# Changing a minibinder against TonB

The target is the energy transducer TonB from *Gluconobacter japonicus*.

Target sequence: MACVCLMQVLGGFWYFHHQNDSRANRRASINWALTPAMKYPKNLLLRQVQDRVSLTCQVDPTGYAHGCHITDGRYMEFNQTALVFVEHAIFNPALQNGHPVKDDHYTLHINFRVK

Starting binder: NKNYLMPAAVIFPEDPDKEKSILNFYVYRKDSDELVLLYRKEVSSYEEAEKLADEYKEITEKELEKQ

Predicted structure:
Amino acid sequence: MACVCLMQVLGGFWYFHHQNDSRANRRASINWALTPAMKYPKNLLLRQVQDRVSLTCQVDPTGYAHGCHITDGRYMEFNQTALVFVEHAIFNPALQNGHPVKDDHYTLHINFRVK
Amino acid sequence: NKNYLMPAAVIFPEDPDKEKSILNFYVYRKDSDELVLLYRKEVSSYEEAEKLADEYKEITEKELEKQ
Repeated sequence: MACVCLMQVLGGFWYFHHQNDSRANRRASINWALTPAMKYPKNLLLRQVQDRVSLTCQVDPTGYAHGCHITDGRYMEFNQTALVFVEHAIFNPALQNGHPVKDDHYTLHINFRVK
Repeated sequence: NKNYLMPAAVIFPEDPDKEKSILNFYVYRKDSDELVLLYRKEVSSYEEAEKLADEYKEITEKELEKQ
């Protein structure tokens, strides 16, 4: 029997504890540390143009986006900047019971603001 | 130096209460005609990003006054 002593039952206890952690559920999210920075389009900055761009993608279980399209946005250069960004982004994939799964409807909002 | 323009990009996912996002803070350098990324900071809300962008603007303006 797995003993309740710290080291041997911790073998079983750590297994049981790791079992619980491995059952995590979460949506896909961008790994900001690994994803290249987005850049403000210079011509729009100089014109002091702002916008909020919305887009959707599918994120595969390996952490990459597919099928991205703009759902709201008024300026093509902002929209294109957002699409290039998300198509090169590295994601933490969605998890179901700790297993990477596809996220069929990832949504991102990007605020381009002049200060 | 007072001709610098400083944009910020703030990214919020569909459920911002559960995800961190990133603030990228730029200045436009008129003398070199370049956009320079000065600060990149993880943020957890639009309100945090706006406040931090204002703080970065003030810091940058004060640093430019020393030159």

All structures and changes in binding here are computed, not measured.

## I22M

How does I22M fare against the current lead, our starting design?

Prediction: About equally.

Isoleucine and methionine at position 22, on the binder's second strand, both rest against target Trp32. One hydrophobic side chain seems to stand in for another. A tie leaves the lead unchanged.

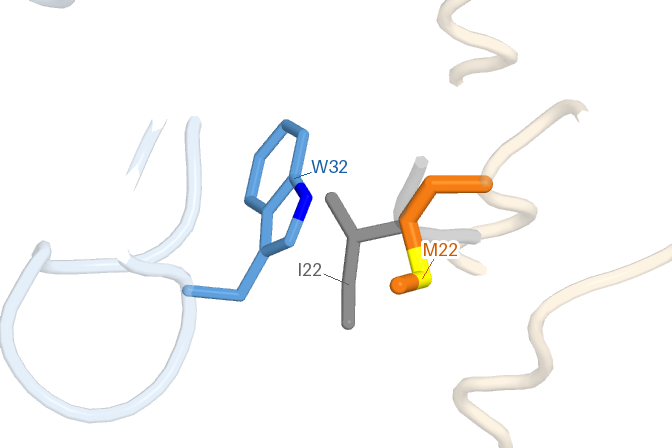
I22M beside target Trp32, with the old side chain gray, the new one orange and the target blue. In every panel, a dashed line is a polar contact in that particular model; a bond that most other predictions lack is treated as absent in the text.

## L35R

What does L35R do to binding?

Prediction: Essentially nothing.

Binder Leu35, on the third strand, lies against target Tyr40, whereas arginine only grazes target Ala37 and Met38. The binder shifts, losing some contacts while its Met6 reaches target Lys42, Leu45 and Leu46, which may compensate.

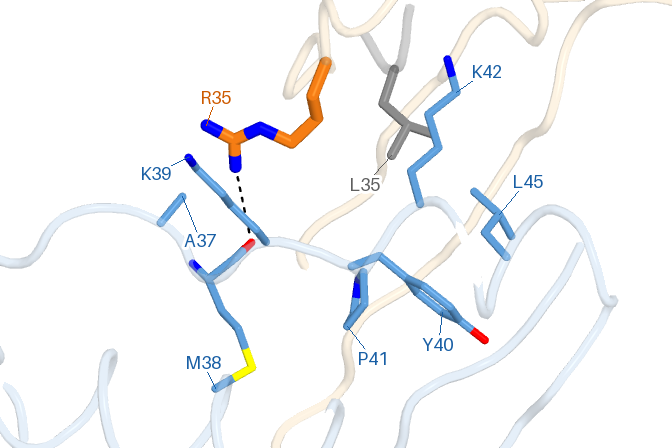
L35R with target Ala37, Met38 and Tyr40.

## L35W and R40L

Do L35W and R40L make a weaker or stronger partner?

Prediction: Apparently neither.

Binder Trp35 touches target Tyr40 and Lys42. Binder Leu40 loses arginine's hydrogen bonds to the target backbone at Trp32 and Thr35. The pose moves, and new packing may offset that loss.

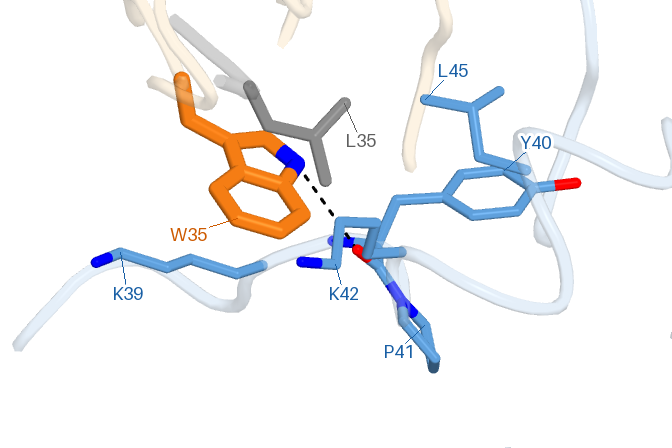
L35W with target Tyr40, Lys42 and Leu45.

## Y26P

Does Y26P hold the target more firmly than the current lead?

Prediction: No, less firmly.

Binder Tyr26, on the second strand, hydrogen-bonds to the backbone of target Met38 and touches target Lys39. Proline makes no lasting contact. It also lacks a backbone amide hydrogen, so it may disturb the strand itself.

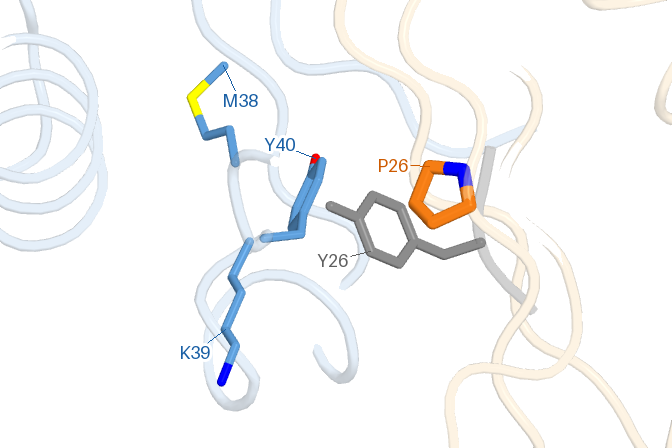
Y26P with target Met38, Lys39 and Tyr40.

## F12M and I22E

Does the variant with F12M and I22E gain or lose affinity?

Prediction: It gains affinity and becomes the current lead.

Binder Phe12, on the first strand, pairs its backbone with target His109 and touches target Asn111. Methionine instead settles among the target's hydrophobic Trp32, Met38, Phe85 and Ile110, a plausible home for a flexible, nonpolar chain. Binder Glu22 keeps the contact with target Trp32. The changes arrive together, so neither can claim the credit.

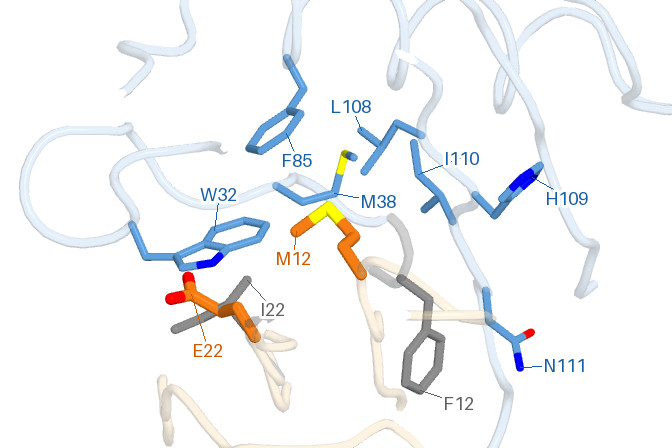
F12M and I22E with target Trp32, Met38, Phe85, His109 and Ile110.

## E50D

How does E50D fare against the current lead?

Prediction: It does about as well.

Shortening this acid on the binder's helix moves its salt bridge from target Arg113 to Lys115. Exchanging one positive partner for another appears to be an even trade.

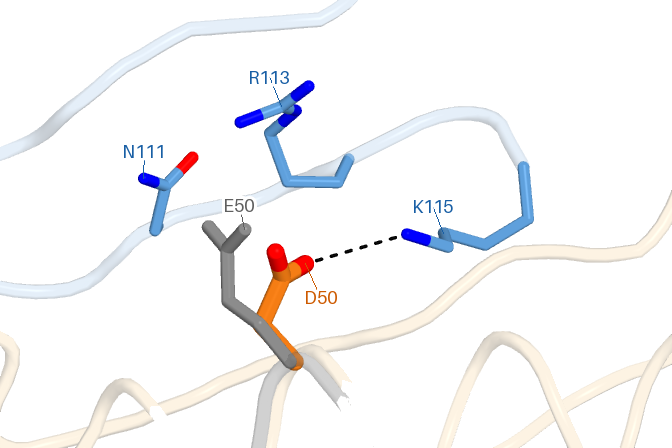
E50D with target Arg113 and Lys115.

## A8M

Briefly, how does A8M affect binding?

Prediction: It improves it, and joins F12M and I22E in the current lead.

Binder Ala8, on the first strand, touches target Tyr40 and Leu45. Methionine lies along target Arg113 and Lys115, whose long stems offer nonpolar surface. Backbone hydrogen bonds seen in the starting design also return, from binder position 8 to target Arg113 and from binder Met6 to target Lys115. The larger side chain may help seat the strand.

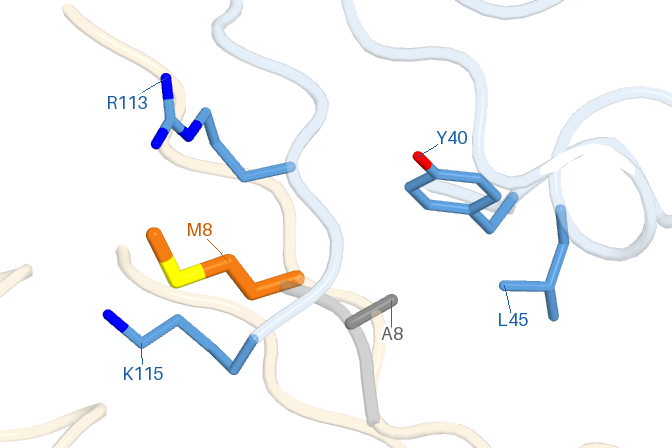
A8M with target Tyr40, Leu45, Arg113 and Lys115.

## M12S

Is the M12S variant a weaker or stronger partner?

Prediction: Neither, it appears.

In the lead carrying A8M, binder Met12 has left the hydrophobic patch and simply pairs its backbone with target His109. Serine keeps that bond, which probably explains the tolerance.

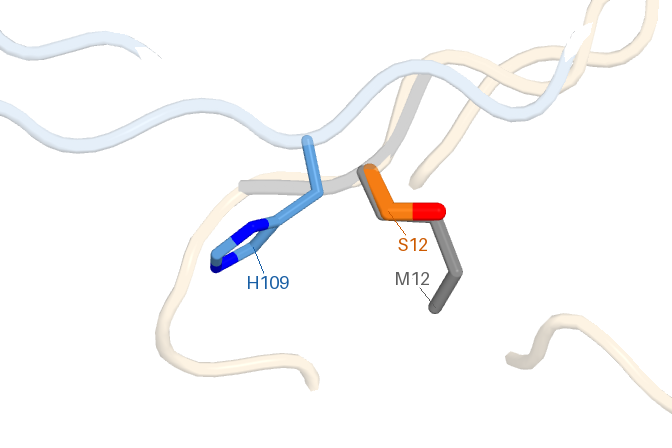
M12S with target His109.

## L35P

Does L35P leave the target bound more firmly?

Prediction: No, about as firmly.

Binder Pro35 retains leucine's contact with target Tyr40 and adds target Leu45, while binder Asp33 loses its salt bridge to target Lys42. Proline often disrupts strands, but this spot seems to accommodate it.

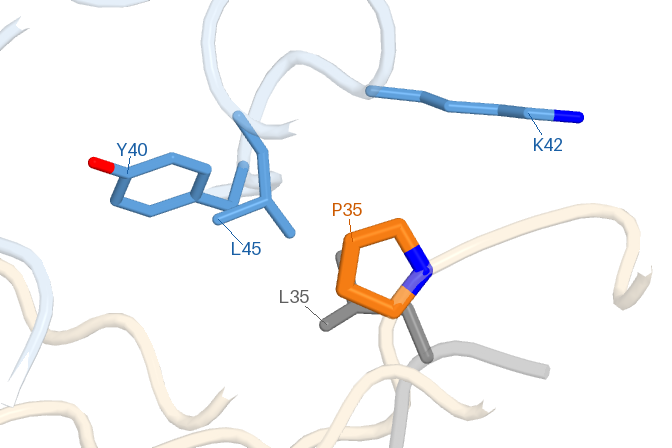
L35P with target Tyr40, Lys42 and Leu45.

## Y28D and Y46W

Is affinity gained or lost with Y28D and Y46W?

Prediction: The variant loses affinity.

Binder Tyr28, on the second strand, covers target Lys42, Leu45 and Leu46. Aspartate gives up Leu46 and forms a salt bridge with Lys42, while binder Asp33 loses its own. On the binder's helix, Trp46 keeps target Asn111 and adds Arg113. Swapping a ring for a charge beside leucines could be the cost, but neither change is tested alone.

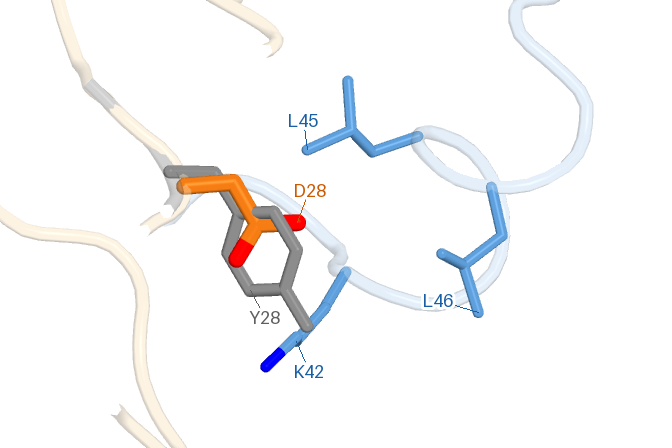
Y28D with target Lys42, Leu45 and Leu46.

## M12R

How does M12R compare with the current lead?

Prediction: It fares about equally.

Binder Arg12 preserves the backbone bond to target His109, leans on that residue and hydrogen-bonds to target Asn111. It also approaches target Arg52, where repulsion may cancel any benefit.

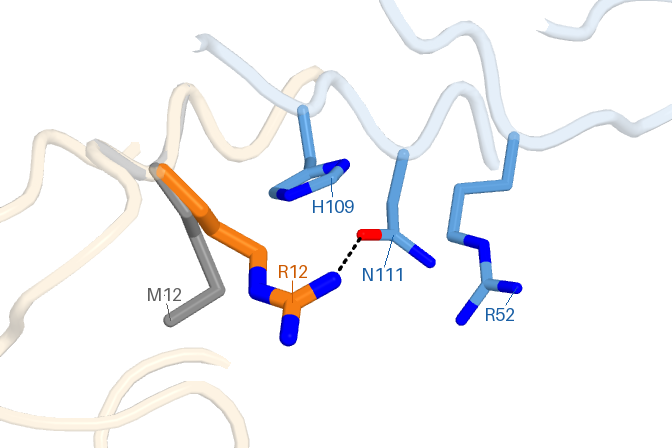
M12R with target Arg52, His109 and Asn111.

## M12S and Y46E

What do M12S and Y46E do to binding?

Prediction: They have no clear effect.

Binder Ser12 again pairs with target His109. Binder Glu46 trades tyrosine's packing against target Asn111 for a salt bridge with target Arg52, suggesting that a ring is optional here.

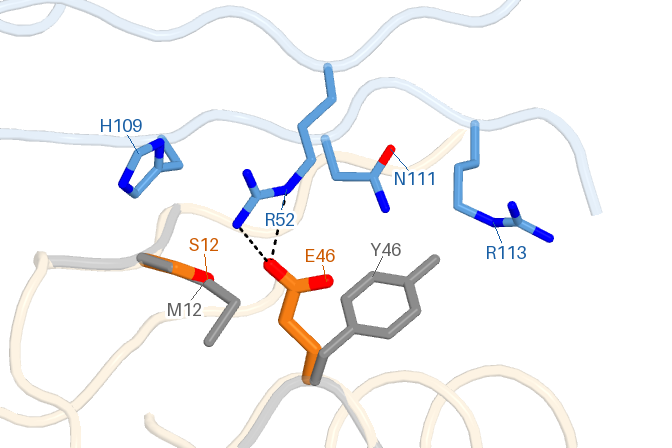
M12S and Y46E with target Arg52, His109 and Asn111.

## E42F

Does E42F make a stronger partner or a weaker one?

Prediction: Seemingly neither.

Glutamate and phenylalanine at this site on the binder's third strand both touch target Trp32. The aromatic ring finds no additional partner.

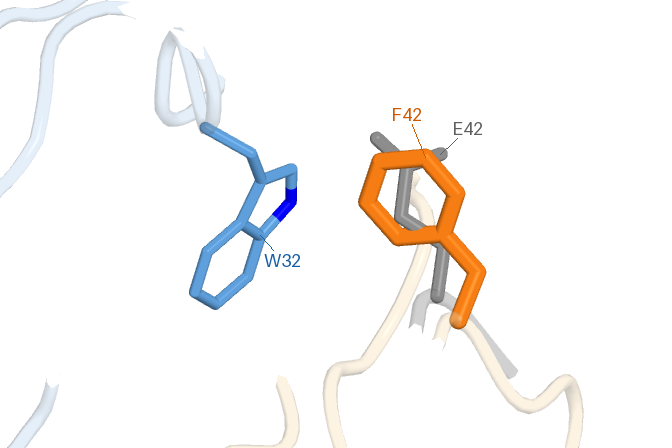
E42F with target Trp32.

## D33L

Is the target held more firmly with D33L?

Prediction: No, the grip is much the same.

Binder position 33, on the third strand, exchanges its salt bridge to target Lys42 for a hydrogen bond from its backbone. That lysine also trades contact with binder Tyr28 for binder Leu35. The charge pair looks dispensable.

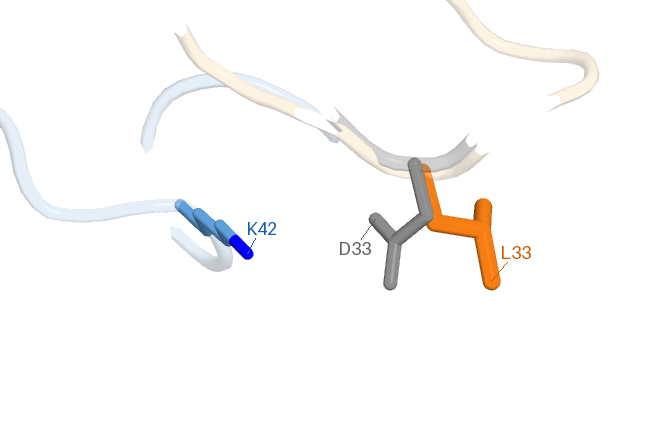
D33L with target Lys42.

## Y26S

Does the Y26S variant gain or lose affinity?

Prediction: Neither; affinity is roughly conserved.

Binder Ser26 loses the hydrogen bond to target Met38 and, like proline earlier, has no stable target contact. Although the lead has since changed, this suggests that proline's penalty comes from its effect on the backbone.

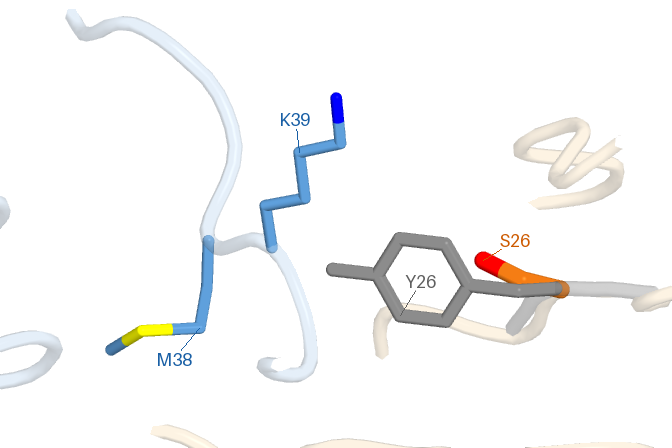
Y26S with target Met38 and Lys39.

## M6Q

How does M6Q fare beside the current lead?

Prediction: About the same.

Binder position 6, in the loop before the first strand, bonds backbone to backbone with target Lys115. Glutamine makes this bond just as methionine does.

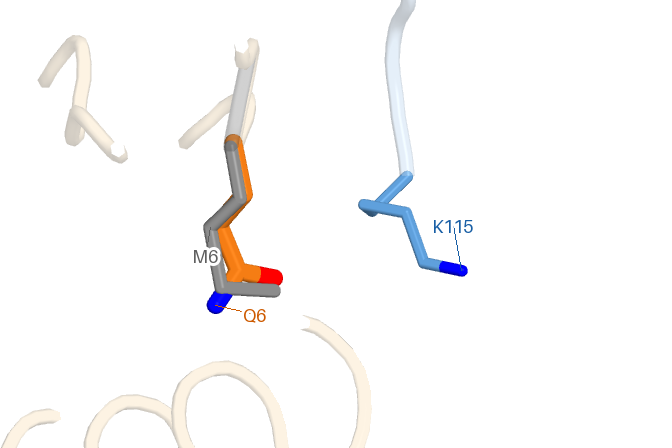
M6Q with target Lys115.

## E19Q

In short, what does E19Q mean for binding?

Prediction: No appreciable difference.

In the loop after the binder's first strand, Gln19 still touches target Ser29 and hydrogen-bonds to target Tyr106. Its bond to the target backbone moves from Ile30 to Ala28. A neutral amide appears to serve as well as the acid.

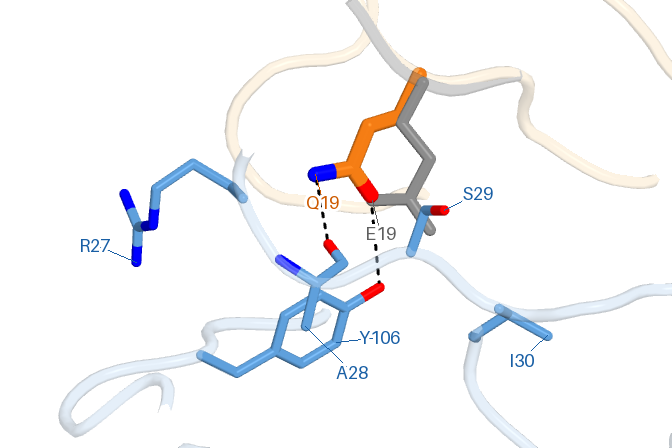
E19Q with target Ala28, Ser29, Ile30 and Tyr106.

## V10H and Y26N

Is the variant with V10H and Y26N a weaker or stronger partner?

Prediction: Far weaker, it appears.

In the lead, binder Val10 pairs with the backbone of target Asn111, and binder Tyr26 bonds to target Met38. The variant cannot be placed reliably on the target, so contacts cannot explain the result. Since serine is tolerated at 26, one suspect is the loss of strand-favoring valine in the middle of the first strand, but asparagine may contribute too.

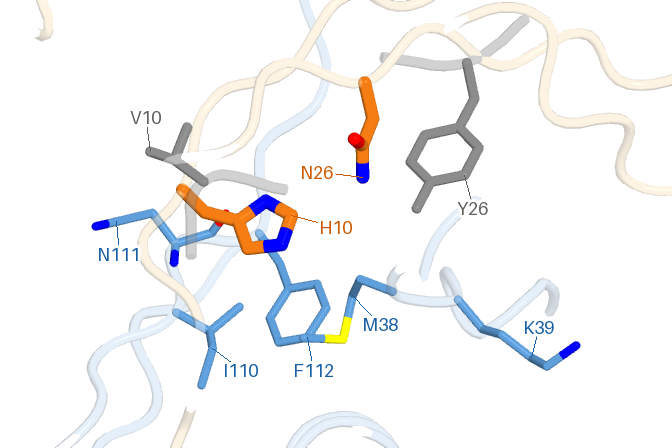
V10H and Y26N laid onto the lead's pose, with target Met38, Lys39, Ile110, Asn111 and Phe112.

## The design with A8M, F12M and I22E

The best design carries these three changes. It is predicted to bind far better than the start, with a confidently modelled interface.

Final binder: NKNYLMPMAVIMPEDPDKEKSELNFYVYRKDSDELVLLYRKEVSSYEEAEKLADEYKEITEKELEKQ

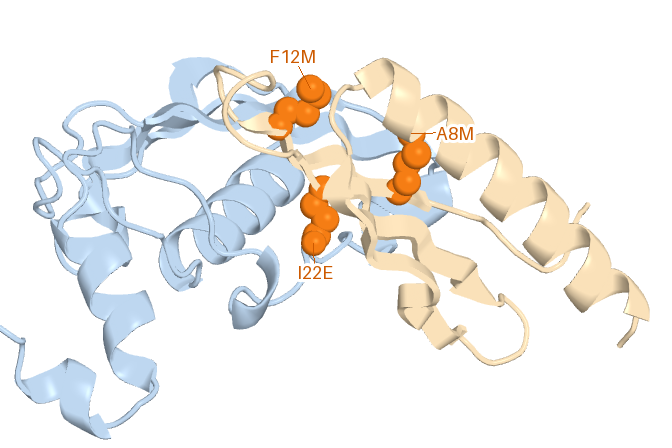
The final complex, with the target pale blue, the binder pale orange and the side chains changed by A8M, F12M and I22E as orange spheres.

## What this target wants from a binder

The predictions favor a binder strand paired with the target from Thr107 to Lys115, through backbone bonds at binder positions 6, 8, 10, 12 and 14. Between them, the binder's nonpolar Pro7, Ala9, Ile11 and Pro13 meet hydrophobic surface, with Ile11 reaching target Trp32, Met38, Phe85, Leu108 and Ile110. Those four are never varied, so their role is inferred from structure.

Along this strand, methionine is favored over alanine at 8, and valine is the safer choice at 10. F12M and I22E help as a pair, though once binder Met8 is present, position 12 also accepts serine or arginine. Elsewhere on the binder, tyrosine at 28 looks worth keeping against target Leu45 and Leu46, and either acid at 50 finds a positive partner. Binder positions 6, 19, 33, 35 and 42 tolerate the replacements tried.

The predictions argue against proline at binder position 26, against Y28D with Y46W, and most strongly against V10H with Y26N.